Mutating a minibinder against an Oligoflexia phosphoglycolate phosphatase

The surface this binder covered, on phosphoglycolate phosphatase from an Oligoflexia bacterium, was a patch of loops and adjoining helices. It offered a proline, tyrosines and methionines to pack against, with charged side chains around them. The 90-residue minibinder lay across it using its third and fourth helices.

Target sequence, possibly a single domain of the enzyme: MRYDSIIFDLDGTLWDMSSSEDMYPGVGLGLQMLARKHPLYIVSNCPKGYIEKFYRISGLGLLFKDQECYGNTGEMKAHNIKLVIERNQLKRPIYVGDTVGDGRAARACGIPFVHVRYGYALEAECEFAAQSFEEVVGYLLIP

Starting binder: MEEEFKEVLKEVADILKKAGKEEEAREVILDAENGDLSIYQKMIIAAKTFSLVVEIADEEEELVEEVRSLLKKISDLFQELMEEYEKEKR

All structures and binding effects here were predicted by a model, not measured in a lab. Each mutant was made from the best design so far and compared with it. Residues belong to the binder unless labelled as the target's.

Mutant 1. Tyrosine 40 went to alanine, alanine 47 to phenylalanine and leucine 71 to methionine. In helix 3, Tyr40 had touched target Ser20, Glu21 and Ile57, and Ala47 target Pro47 and Tyr50. In helix 4, Leu71 had met target Tyr70. With these mutations, the binder was expected to bind far less tightly. No reliable complex emerged. Phenylalanine may have been too large for the alanine's place, though it was never tested alone.

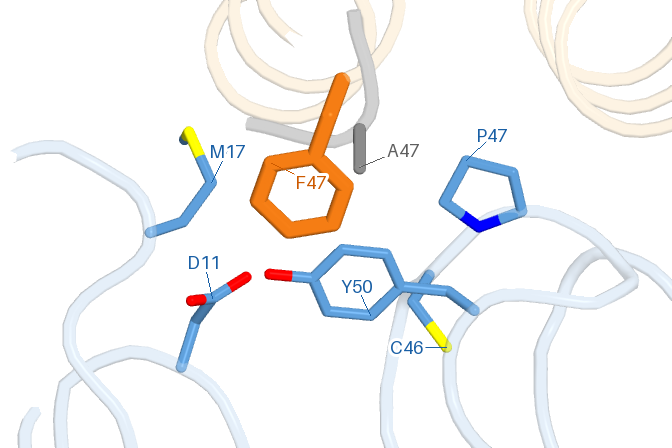
Alanine 47 to phenylalanine, old side chain gray and new orange, with target residues including Pro47 and Tyr50 in blue. Only one of the repeated predictions is pictured each time, with dashes for its possible hydrogen bonds; some don't hold up in repeat predictions, and the text doesn't count them.

Mutant 2. This combined methionine 43 to glutamine, phenylalanine 50 to glutamine and leucine 71 to phenylalanine. Met43 had rested on target Lys53, Phe50 on target Asn45, Cys46, Pro47 and Tyr70, and Leu71 on that same tyrosine. The predicted call was far worse. The model could not settle on a placement, plausibly because the broad nonpolar face of Phe50 was gone.

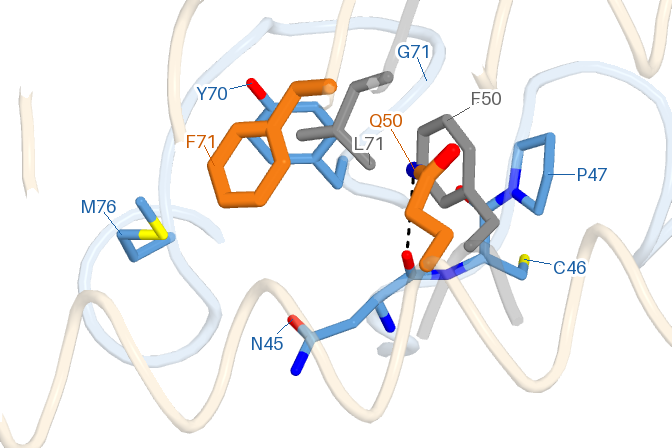
Phenylalanine 50 to glutamine and leucine 71 to phenylalanine, near target Asn45, Pro47 and Tyr70.

Mutant 3. Arginine 68, in helix 4 without a lasting target contact, went to lysine. The model indicated essentially unaltered binding, so it was not kept. Lys68 preserved the charge and only grazed target Tyr70.

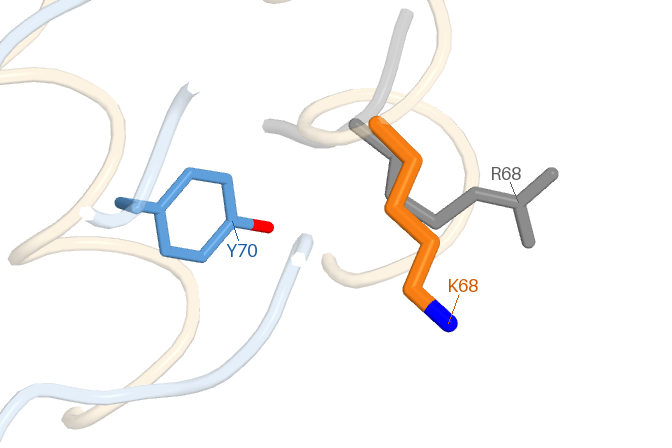
Arginine 68 to lysine, beside target Tyr70.

Mutant 4. Methionine 43 went to glutamine, lysine 48 to tyrosine and valine 54 to leucine. Met43 had leaned on target Lys53, Lys48 had brushed target Met17, and Val54 had sat against target Asn45, Tyr70 and Met76. The binder was expected to bind less tightly. Tyr48 packed against target Met17 and Leu54 kept the valine's partners, but Gln43 hardly reached target Lys53. Ile44, Ala47 and Ser51 each lost an interaction, suggesting that the added bulk displaced helix 3.

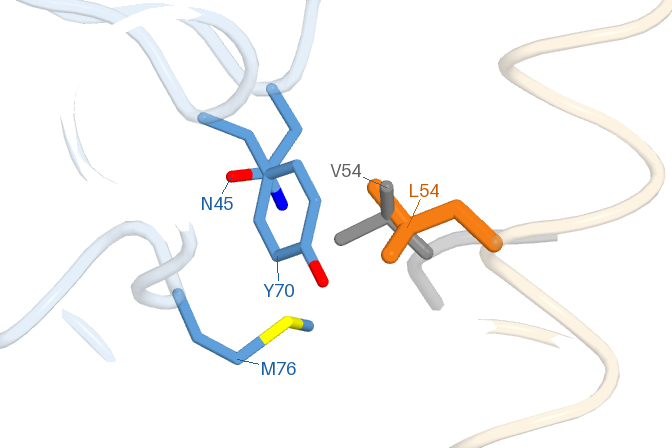
Valine 54 to leucine, with target Asn45, Tyr70 and Met76.

Mutant 5. Aspartate 58, which touched target Met76 and formed a salt bridge with target Arg104, went to glutamine. The prediction came out worse. Gln58 retained the packing, but neither it nor Glu59 paired with the arginine, so lost charge attraction was the likely cost.

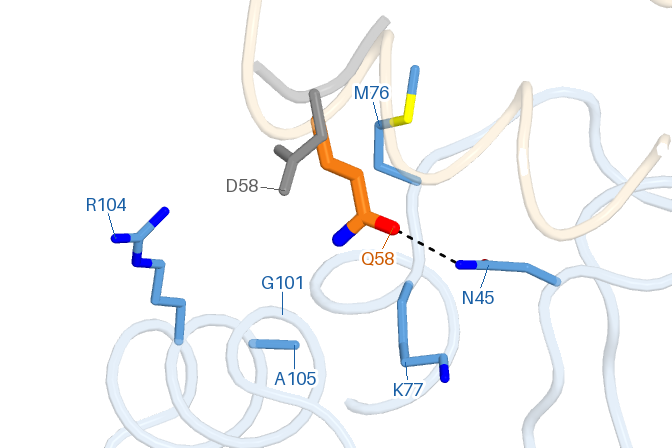
Aspartate 58 to glutamine, near target Met76, Lys77 and Arg104.

Mutant 6. Tyrosine 40 went to aspartate, phenylalanine 50 to valine and aspartate 58 to asparagine. The old residues had engaged the target around its Glu21, Pro47 and Arg104, respectively. The model reported severely impaired binding and found no dependable arrangement. Removing two aromatic rings and a salt bridge probably left helix 3 little to hold on with.

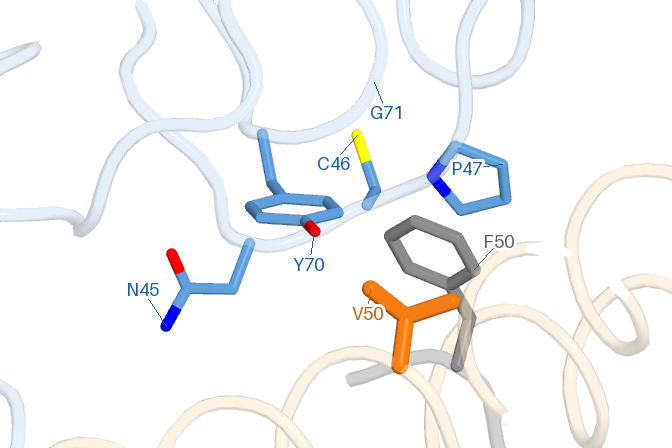
Phenylalanine 50 to valine, facing target Asn45, Cys46, Pro47 and Tyr70.

Mutant 7. This joined serine 51 to glutamine, aspartate 58 to glutamine and serine 75 to asparagine in one design. Ser51 had hydrogen-bonded to the backbone of target Asn45, Asp58 had met target Met76 and Arg104, and Ser75 had no regular partner. The binder was expected to bind more tightly, making this the best design so far. Gln51 hydrogen-bonded to target Asp11 and packed against target Asn45 and Cys46, while Asn75 bonded to the backbone of target Lys48 and Gly71. The salt bridges to target Arg104 vanished again. Since Gln58 alone had hurt, the gain probably came from the longer polar reach at 51, 75 or both.

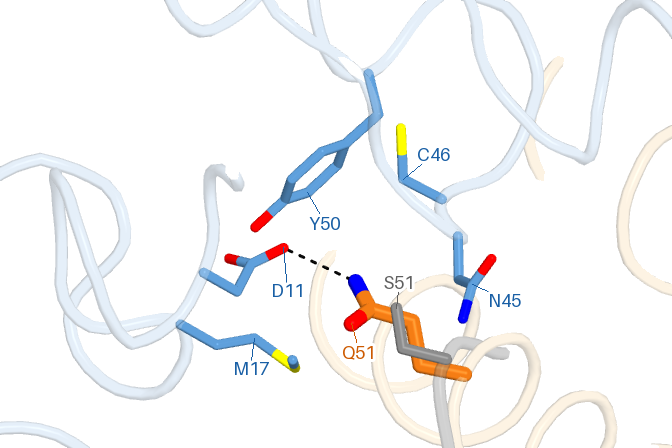
Serine 51 to glutamine, with target Asp11, Asn45 and Cys46.

Mutant 8. Lysine 89, near the binder's end and by now without a stable target contact, went to asparagine. The computed call was no real difference, and lysine stayed. Asn89 found no partner either.

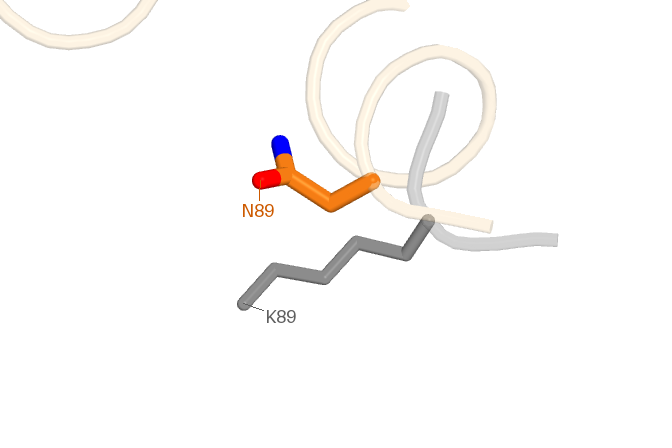
Lysine 89 to asparagine, with no target residue close enough to draw.

Mutant 9. Glutamine 58 went to asparagine, leucine 71 to tyrosine and phenylalanine 78 to isoleucine. Gln58 had contacted target Met76, Leu71 target Tyr70, and Phe78 target Pro47 and Tyr50. Modelled binding was greatly impaired, with no trustworthy complex. Isoleucine may have covered the target's proline poorly, or the tyrosine may have crowded the interface.

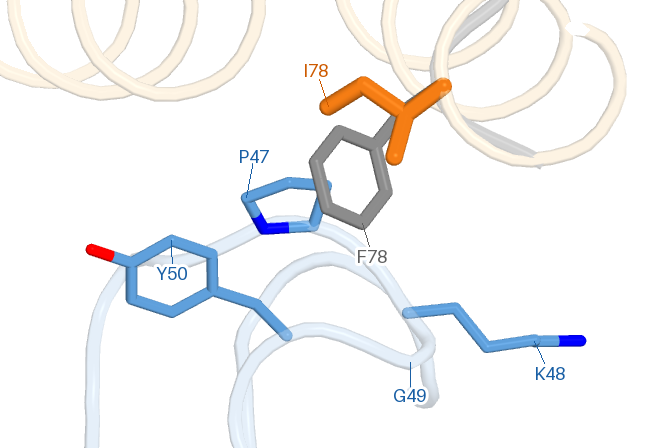
Phenylalanine 78 to isoleucine, overlaid on the earlier design's pose, near target Pro47 and Tyr50.

Mutant 10. Methionine 43, lying against target Lys53, went to leucine. The binder was expected to bind about as tightly, and methionine was retained. Leu43 lost the contact, but Met82 shifted from target Gly49 onto that lysine, perhaps compensating.

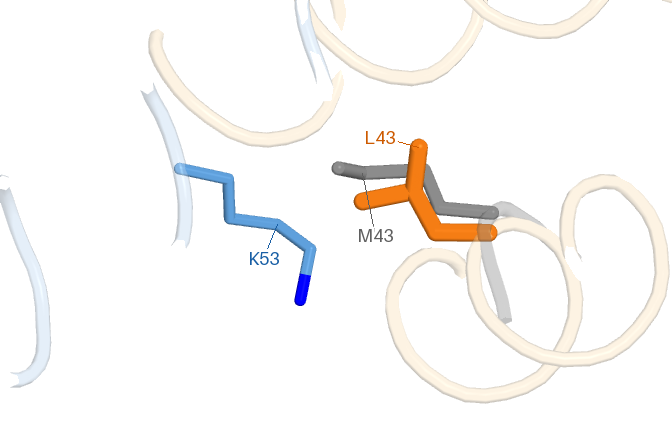
Methionine 43 to leucine, beside target Lys53.

Mutant 11. Valine 8, in helix 1 and outside the interface, went to alanine. The predicted call was better, and this became the best design so far. Ala8 made no target contact, yet Gln58 gained hydrogen bonds to target Asn45 and the backbone of target Lys77, and Glu59 regained its salt bridge with target Arg104. The smaller side chain may have let the helices settle differently, but the contacts did not show how.

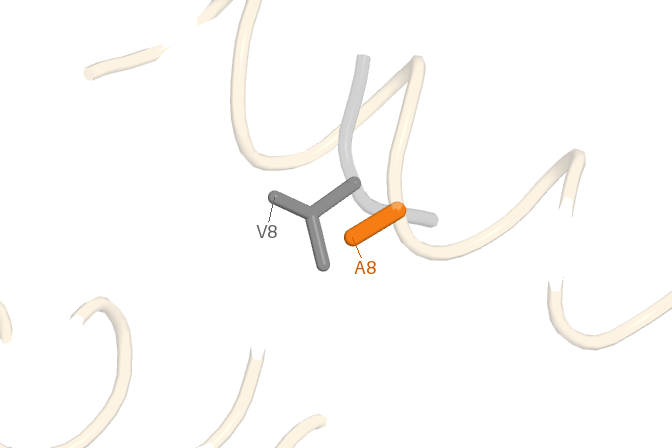
Valine 8 to alanine, with no target residue nearby.

Mutant 12. Valine 54 went to glutamine, arginine 68 to tryptophan and phenylalanine 78 to tryptophan. Val54 had touched target Asn45 and Tyr70, Arg68 by now bonded to the backbone of target Gly74, and Phe78 had covered target Pro47 and Tyr50. The model pointed to badly impaired binding and could not place the binder reliably. All three replacements were larger, so crowding was a reasonable suspect.

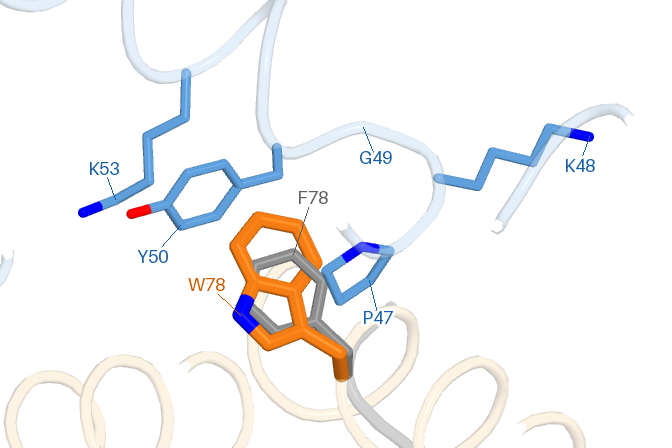
Phenylalanine 78 to tryptophan, with target Pro47, Tyr50 and Lys53.

Mutant 13. Glutamate 55 went to asparagine, arginine 68 to tyrosine, leucine 71 to tyrosine and methionine 82 to lysine. Their respective target partners had been Asn45 (faintly), Gly74, Tyr70 and Gly49. The prediction was far worse, leaving no credible complex to inspect. Two new rings near target Tyr70 may not have fitted, and Lys82 may have been repelled by the target's nearby lysines.

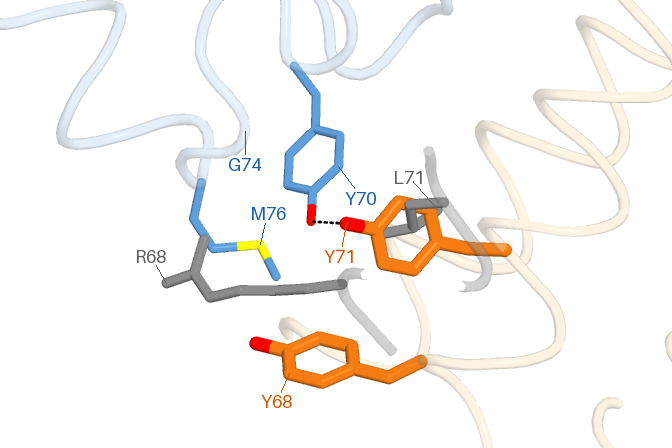
Leucine 71 to tyrosine and arginine 68 to tyrosine, with target Tyr70, Gly74 and Met76.

Mutant 14. Alanine 25 went to arginine, tyrosine 40 to asparagine, glutamine 58 to glutamate and arginine 68 to lysine. Neither Ala25, in helix 2, nor Tyr40 had a steady target partner at this stage. Gln58 had engaged target Asn45, Met76 and Lys77, and Arg68 target Gly74. The model indicated improved binding, and all four mutations were carried forward. Asn40 hydrogen-bonded to target Glu21 and Lys53, Ile44 settled against that glutamate, and Glu58 kept the glutamine's contacts. Arg25 and Lys68 stayed clear of the target. The new bonds, or negative charge near target Lys77, could explain the gain, but neither was isolated.

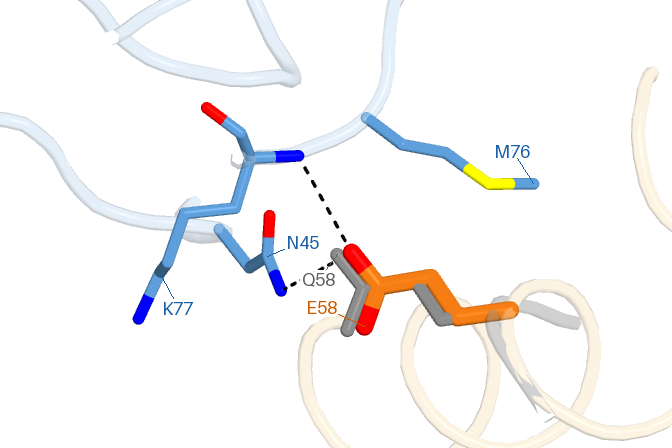
Glutamine 58 to glutamate, with target Asn45, Met76 and Lys77.

Mutant 15. Leucine 37, in a loop off the interface, went to histidine. The binder was expected to bind roughly as tightly, probably because His37 also missed the target. Leucine stayed.

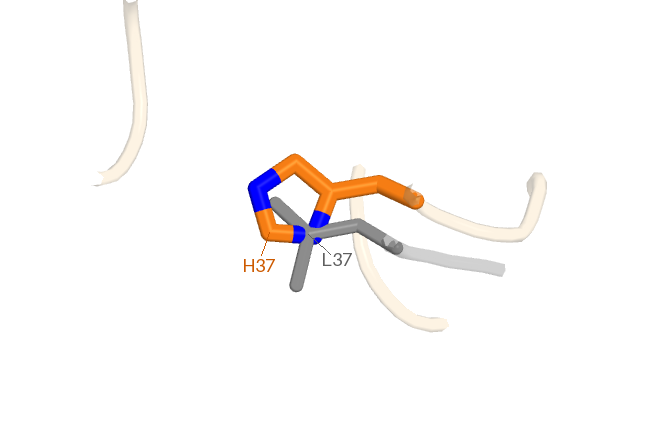
Leucine 37 to histidine, with no target residue in range.

Mutant 16. Lysine 89, still without a partner, again went to asparagine. The model called no appreciable difference. Asn89 made no lasting contact and was not adopted.

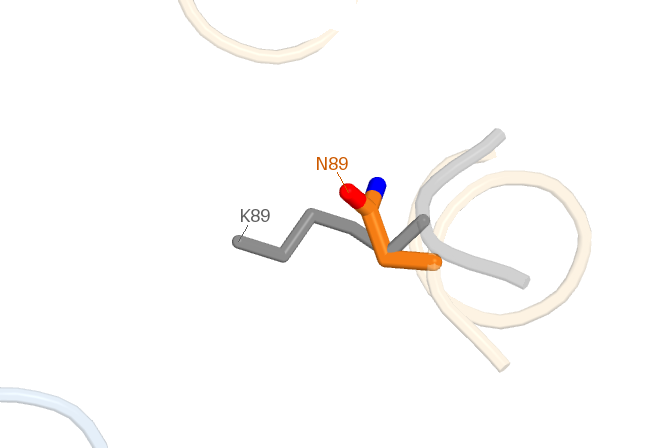
Lysine 89 to asparagine, with no neighbouring target residue.

Mutant 17. Leucine 71, against target Tyr70, went to phenylalanine. Modelled binding was impaired. Phe71 still met the tyrosine, but Glu58 lost its bond to the backbone of target Lys77, suggesting that the ring nudged the neighbouring helix.

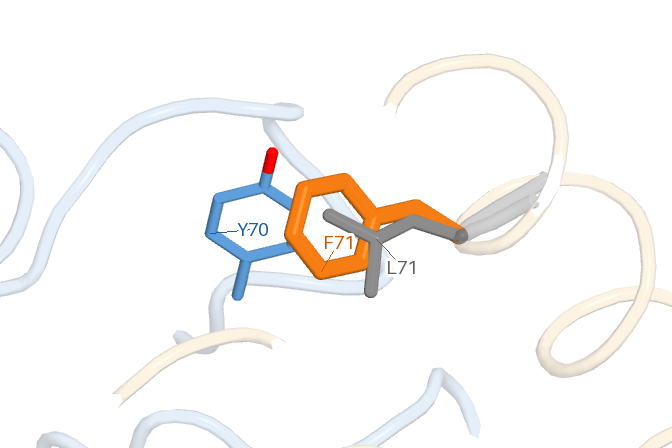
Leucine 71 to phenylalanine, beside target Tyr70.

The best design overall was mutant 14, predicted to bind far better than the start. It carried Ala8, Arg25, Asn40, Gln51, Glu58, Lys68 and Asn75.

Final binder: MEEEFKEALKEVADILKKAGKEEERREVILDAENGDLSINQKMIIAAKTFQLVVEIAEEEEELVEEVKSLLKKINDLFQELMEEYEKEKR

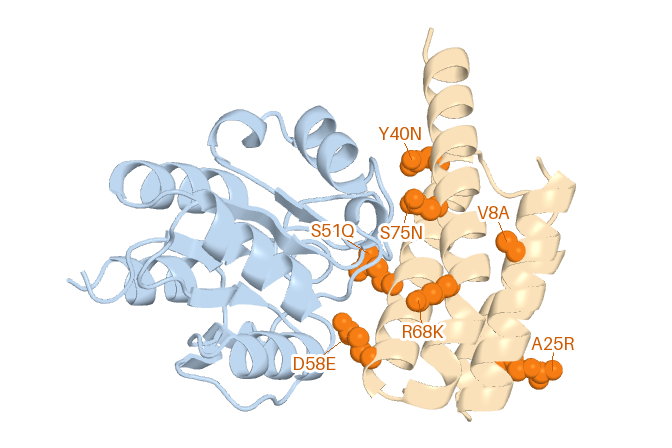
The final complex, target pale blue and binder pale orange, with side chains that differ from the start as orange spheres.

The predictions favored a closely fitted nonpolar centre: Phe50 and Phe78 against target Pro47, small Ala47 beside them, and Val54 and Leu71 against target Tyr70. Around it they favored hydrogen-bonding side chains, although these arrived in groups: Gln51 for target Asp11, Asn75 for the target's loop backbone, and Asn40 for target Glu21 and Lys53. Acids suited the basic edges, with Glu58 near target Lys77 and Glu86 paired with target Arg56. Away from the interface, alanine was preferred to valine at position 8, while the single swaps at 37, 43, 68 and 89 mattered little.

The predictions disfavored an aromatic ring at 71 and neutralizing Asp58 on its own. Every mutant that replaced Phe50 or Phe78, or enlarged Ala47 or Val54, also fared worse. Those mutations always came with others, but the cautious reading was to preserve that centre and add polar contacts around it.